# Minibinder mutations against an HTH luxR-type domain-containing protein

The binder covered a patch of loops and adjoining helices on its target, an HTH luxR-type domain-containing protein. Phenylalanines, isoleucines, alanines and a proline made much of this surface nonpolar, with polar and charged residues alongside. The binder was a helical miniprotein of 87 residues. Nothing here was measured: all structures and outcomes were computed predictions.

Target sequence: MRVDTHLSIWTGLKDSFQKMLDRTTMLEIAIPNYQEQLEEIKAIANSGFVMGFGLRFGQPDFFLNRYPKEWTDLYEEKNYFFGDPVAAWTIAREGSMRWSDCGFPDIRGVMTEAQKFGLHYGATFVTVIAGKRSFLSVARYDRELNDDEMTALMEKIRTWASLFVRAKIALTENELQVLKALHLGLKQSEAATHLGISISGLKARLDGAQKKLGVRNSTSAVSRAVRMNLI

Starting binder sequence: MNPLEYFEELIKIYRQLKEIVKNFDPGKEDRVQELKRQFNEVKDEMIKYLKETYSDEEYEKYLAQVKAQYFMFMGAYETYQERKRNQ

At the outset, binder helix 1 ran past target E76, E77, N79, F82, I107 and R108, while helix 3 lay across target F57, F81, F82, A88, I91, F104 and P105. Each design was made from, and compared with, the current lead, meaning the best binder up to that point. All mutations were in the binder.

1. E58->M and Q65->S changed helix 3. E58 had no lasting target contact, while Q65 touched target A88 and hydrogen-bonded to the target P105 backbone. The pair appeared to improve predicted binding, and this design became the current lead. M58 rested on target P105, S65 only grazed target G83 and A88, and binder A64 now reached target A88. Added nonpolar contact, a closer fit around the small serine, or both may have helped.

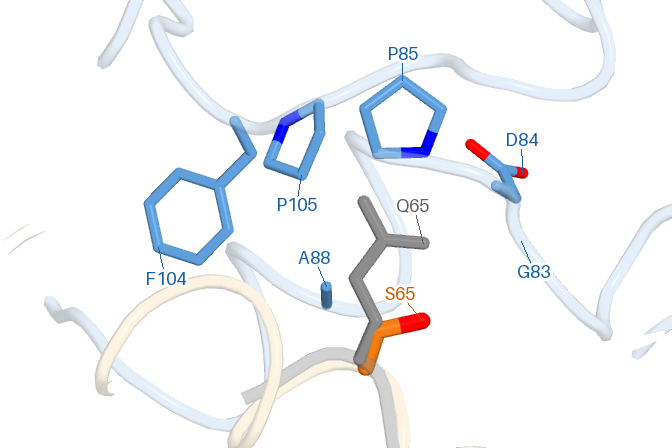
Q65->S near target G83, A88 and P105, with the old side chain gray, the new one orange and target residues blue. In every panel, a dashed line is a polar contact in that particular model; the discussion ignores those that don't recur across predictions.

2. I11->W and G75->W introduced tryptophans. I11 had lain against target N79 and F82, and the G75 backbone had hydrogen-bonded to target Q59. The predicted outcome for binding was a steep decline. W11 kept the same neighbors and W75 met target F57, G58 and P60, but the binder shifted, and its R15 lost a hydrogen bond to the target E77 backbone. One or both rings were probably too bulky for the original fit.

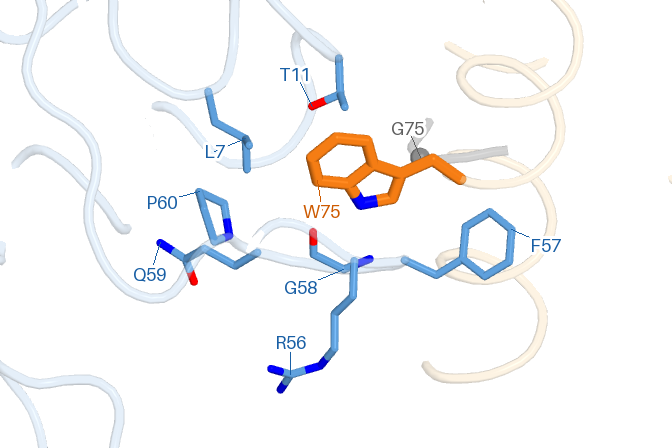
G75->W near target F57, G58, Q59 and P60.

3. K18->F came with Q69->M. K18 had formed a salt bridge with target E76 and a hydrogen bond with target N79, and Q69 had touched target F82. Versus the current lead, the design was predicted to bind about equally well, and it was not kept. F18 turned to target G12 and L13, M69 stayed on target F82, and binder R15 hydrogen-bonded to target N79. These contacts may have offset the loss of the lysine's polar bonds.

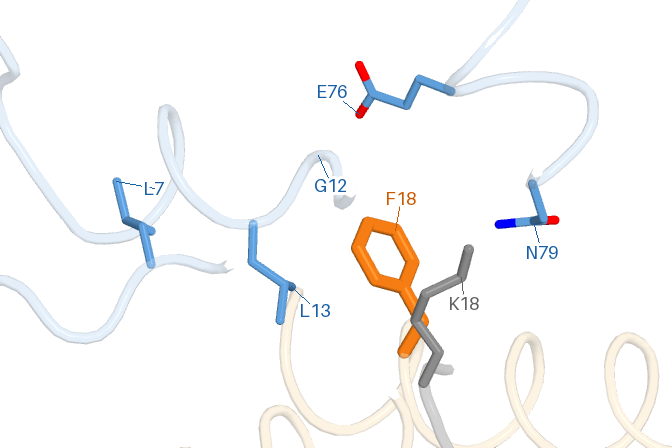
K18->F near target G12, L13, E76 and N79.

4. Y14->F and K61->F replaced a tyrosine lying on target N79 and F82, and a lysine that touched target G103 and F104 and hydrogen-bonded to that glycine's backbone. Put simply, the binder was expected to stick less tightly. F14 only brushed target I9 and N79, while F61 spread over target G83, A88, F104, P105 and I107. The binder moved, taking its L10 and F39 off target F82, so the ring's new contacts may have come at the expense of the wider fit.

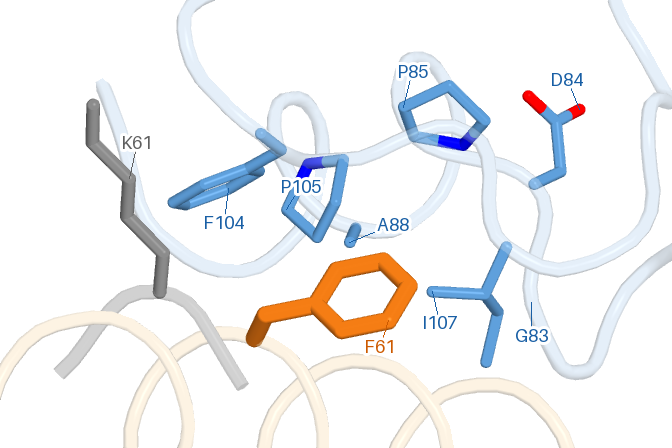
K61->F near target G83, A88, F104, P105 and I107.

5. L10->Y and A64->I enlarged a leucine touching target F82 and an alanine set against target A88 and F104. For this variant, the computed strength of binding shrank sharply. Y10 remained on target F82, I64 met target A92 and F104, and binder A68 lost target F81. Extra bulk at either position may have propped the surfaces apart.

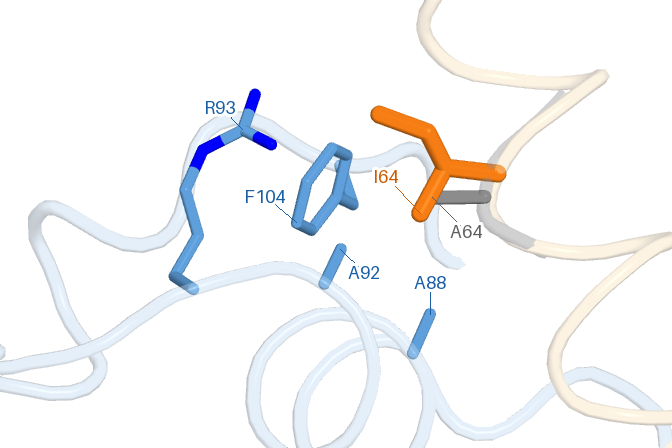
A64->I near target A88, A92 and F104.

6. I11->V and R15->M altered helix 1, where I11 had touched target N79 and F82 and R15 had hydrogen-bonded to the target E77 backbone. The pair appeared to impair predicted binding severely. V11 kept the isoleucine's partners and M15 leaned on target N79, but binder L10 lost target F82 and binder M58 lost target P105. Valine fills less space and methionine cannot supply arginine's hydrogen bond, and either change could have loosened the fit.

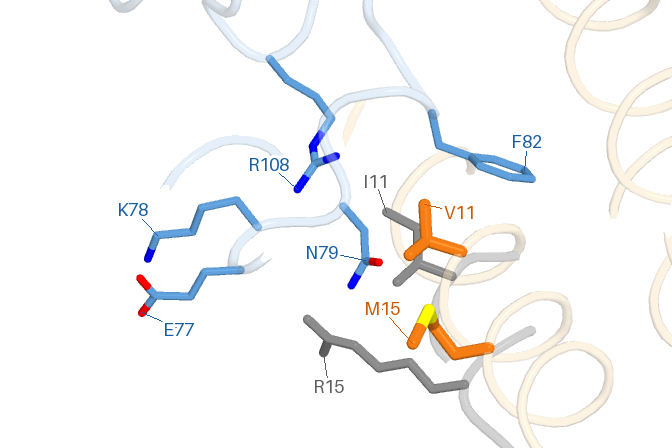
I11->V and R15->M near target E77, N79 and F82.

7. Q69->Y and M72->W put aromatic rings where Q69 had touched target F82 and M72 had touched target W10, F81 and F82. The modelled outcome for binding was essentially no change, so the current lead stood. Y69 added a hydrogen bond to the target G83 backbone, and W72 also reached target H6. Losses may have cancelled these gains, as binder A64 and A68 came away from target A88 and F81, respectively.

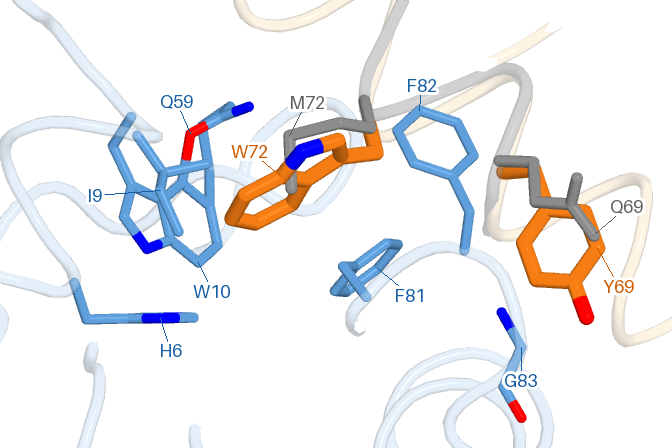
M72->W and Q69->Y near target H6, W10, F81, F82 and G83.

8. Y62->R accompanied A64->I. Y62 had rested on target P105 and I107, and A64 on target A88 and F104. Versus the current lead, this design was predicted to bind worse. R62 kept the tyrosine's partners and I64 added target I91 and A92, but binder M58 left target P105. Together with design 5, this suggested that isoleucine was too large for position 64, although it was never tried alone.

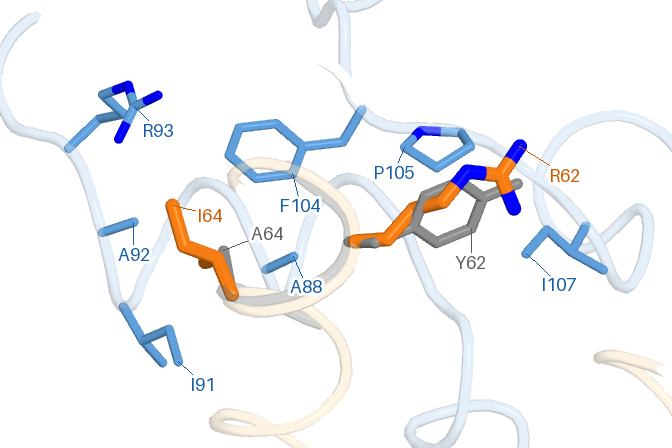
A64->I and Y62->R near target A88, I91, A92, F104, P105 and I107.

9. L4->I and M74->Y replaced a leucine touching target I107 and R108 and a methionine touching target F57. In short, the binder was predicted to stick far less tightly. I4 scarcely reached target I107, Y74 stayed on target F57, and binder K18 lost its hydrogen bond to target N79. Isoleucine's branching near the backbone or tyrosine's rigid ring may have fitted poorly, but the contacts did not explain so large a drop.

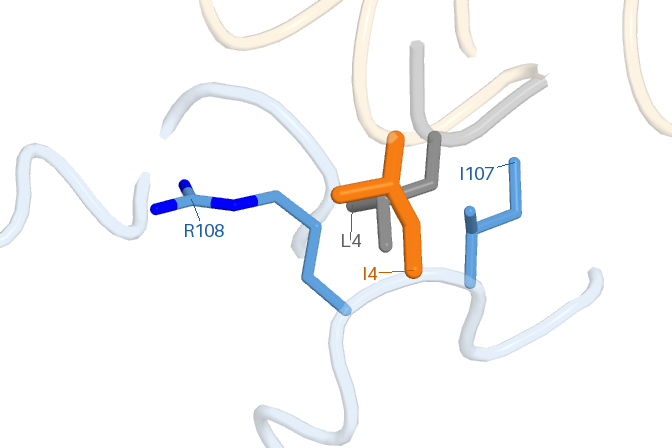
L4->I near target I107 and R108.

10. F7->T and F71->Y changed phenylalanines, of which F7 had touched target G83, I107 and R108, and F71 target F57 and I91. For this variant, the predicted strength of binding grew, and it became the current lead. T7 sat against target F82 and R108, and Y71 kept the old ring's partners. Binder P3 reached target I107, while binder K61 left target G103. The smaller threonine may have let helix 1 settle closer, though the tyrosine could also have contributed.

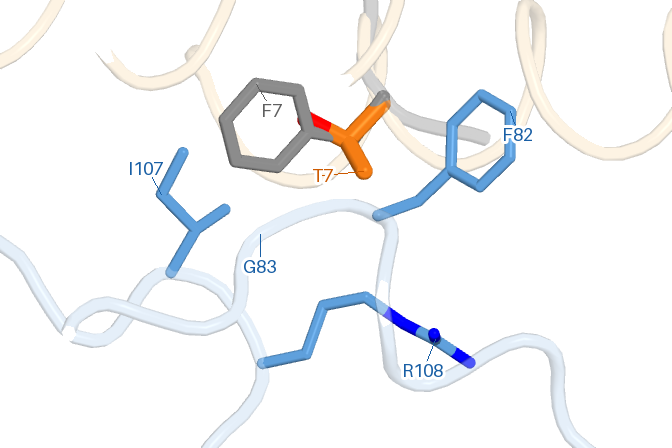
F7->T near target F82, G83, I107 and R108.

11. K67->E was paired with Q69->M. K67 had only skimmed target I91, and Q69 had lain on target F82. The pair appeared to have little effect on predicted binding and was not carried forward. E67 made no lasting target contact, and M69 remained on target F82. Position 67 was probably too peripheral for a charge reversal to matter.

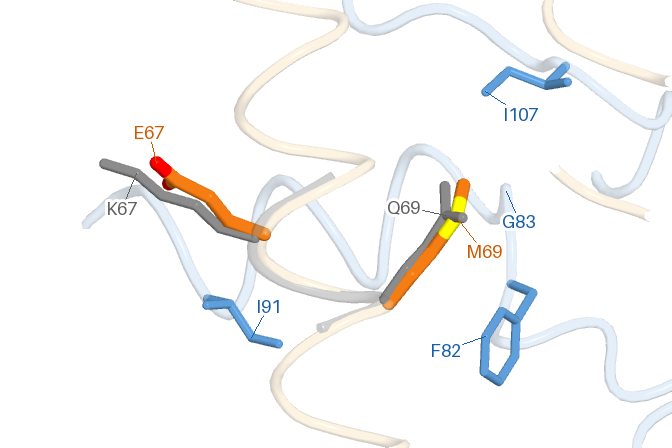
Q69->M and K67->E near target F82, G83 and I91.

12. L4->E and M72->W replaced a leucine on target I107 and R108 and a methionine on target F81 and F82. The computed outcome for binding was no appreciable change, leaving the current lead in place. E4 kept only faint contact with the leucine's partners, while W72 added target I9, W10 and G58. As in design 7, binder A64 lost target A88 and binder A68 lost target F81, suggesting that tryptophan merely traded contacts.

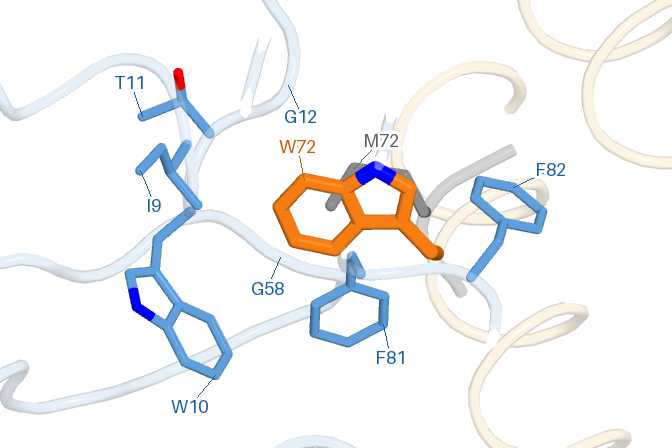
M72->W near target I9, W10, G58, F81 and F82.

13. Q69->S shortened a residue touching target F82, and A76->I enlarged one with no consistent target contact. Versus the current lead, the design was expected to bind about as well, and it was set aside. S69 still touched target F82, and I76 just grazed target T11. Contact from position 69 apparently did not require a long side chain.

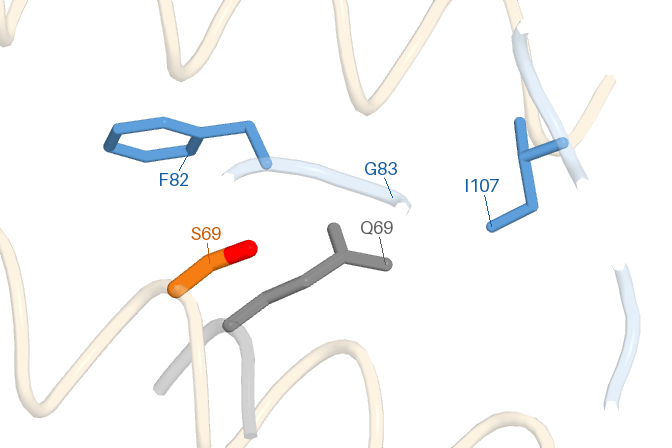
Q69->S near target F82, G83 and I107.

14. L4->R came with R15->Q. L4 had touched target I107 and R108, and R15 had hydrogen-bonded to the target E77 backbone. Put simply, the binder was predicted to stick much as before, and neither mutation was kept. R4 lay along target R108, and Q15 only brushed target N79. The arginine's hydrogen bond thus seemed dispensable, which cast more suspicion on I11->V in design 6 without clearing the methionine.

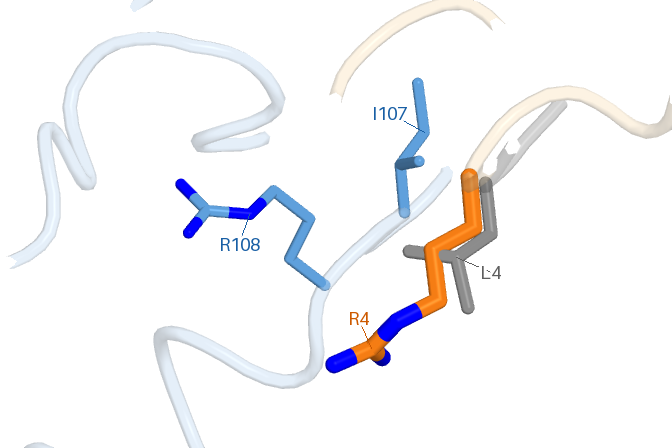
L4->R near target I107 and R108.

15. K18->D and S65->W replaced the lysine bonded to target E76 and N79 and the serine in light contact with target G83, A88 and I107. For this variant, the modelled strength of binding shrank. D18 only grazed target H6, while W65 pressed against the serine's neighbors and hydrogen-bonded to the target G83 backbone. The binder shifted, and its T7 and I11 left target R108. Tryptophan probably crowded the interface, although repulsion between the aspartate and target E76 was also possible.

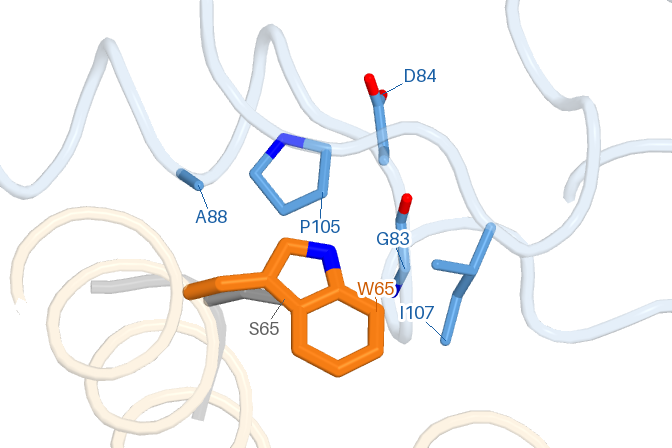
S65->W near target G83, A88 and I107.

16. K18->R and M72->E changed the lysine bonded to target E76 and N79 and the methionine on target F81 and F82. The pair appeared to leave predicted binding about the same, and the current lead was retained. R18 moved to target L7, E72 kept the methionine's partners, and binder R15 hydrogen-bonded to target N79, perhaps compensating as in design 3. Glutamate's methylene groups may have supplied enough nonpolar contact with the target's rings.

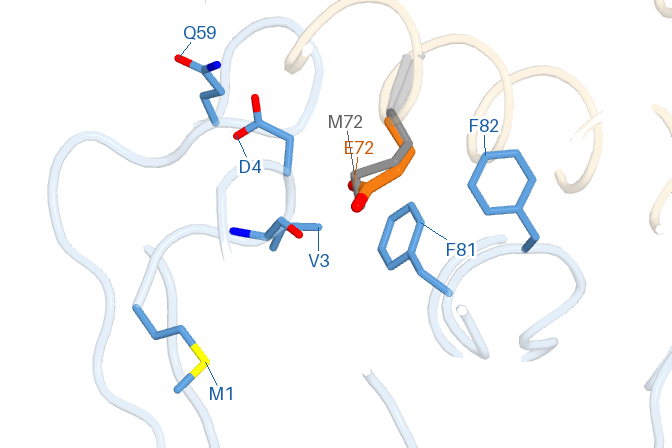
M72->E near target Q59, F81 and F82.

17. T7->Q lengthened a residue touching target F82 and R108, and E60->D shortened one that formed a salt bridge with target R93. The predicted outcome for binding was a decline. Q7 added target I107 and D60 kept the salt bridge, but binder P3 lost target I107 and binder A64 lost target A88. Like the original phenylalanine, glutamine may have held the start of helix 1 away, though the shorter acid could also have strained the fit.

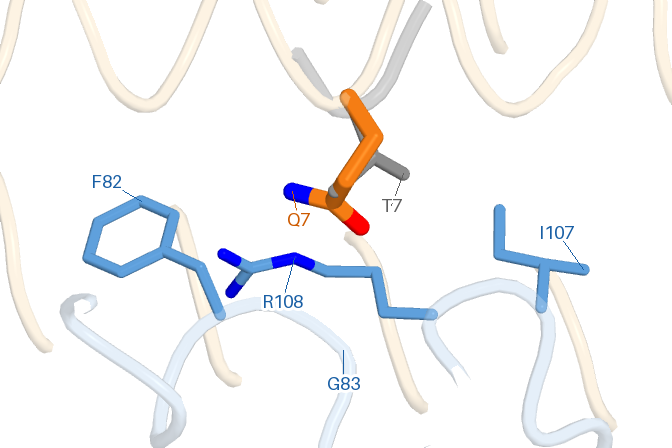
T7->Q near target F82, I107 and R108.

18. I11->D accompanied Y62->W. I11 had touched target N79, F82 and R108, and Y62 target P105 and I107. Versus the current lead, this design was computed to bind worse. D11 hydrogen-bonded to target N79 and stayed beside target F82 but lost target R108, while W62 kept the tyrosine's partners. Binder K18 lost its salt bridge with target E76. Placing a charge against the target phenylalanine may have cost more than the new hydrogen bond returned, though tryptophan's bulk could have contributed.

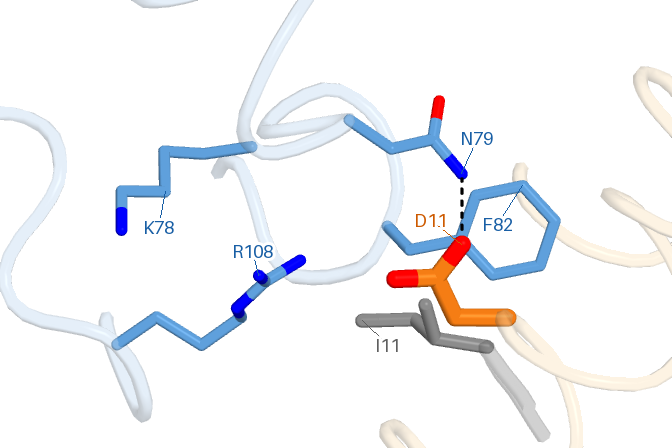
I11->D near target N79, F82 and R108.

The best overall was design 10, carrying E58->M, Q65->S, F7->T and F71->Y. It was predicted to bind far better than the starting binder, and its interface was modelled with confidence.

Final binder sequence: MNPLEYTEELIKIYRQLKEIVKNFDPGKEDRVQELKRQFNEVKDEMIKYLKETYSDEMYEKYLASVKAQYYMFMGAYETYQERKRNQ

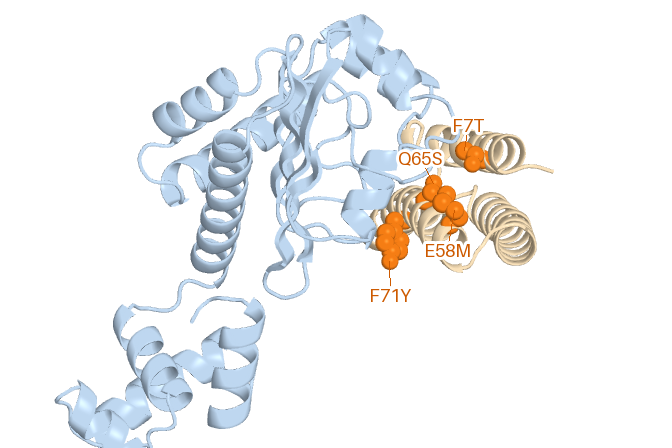
The whole final complex, with the target pale blue, the binder pale orange and side chains that differ from the start as orange spheres.

Because mutations came in pairs, the preferences of single positions remained inferences. The predictions favored a largely nonpolar cover for target F81 and F82, built from binder T7, L10, I11, Y14, F39, A68, Q69 and M72. Binder P3, L4, M58, K61 and Y62 covered the target loop from F104 to R108, and binder Y71 set an aromatic ring against target F57 and I91. Binder K18 and E60 added salt bridges, although the lysine's could be lost at little predicted cost.

On the binder, the predictions favored isoleucine at position 11, where larger, smaller and charged replacements all appeared in poorer designs, and small side chains at positions 7, 64 and 65. Positions 69 and 72 accepted varied chemistry without gain. The main things to avoid were replacing I11 and adding bulk where the helices lay close to the target, since contacts gained there tended to displace others.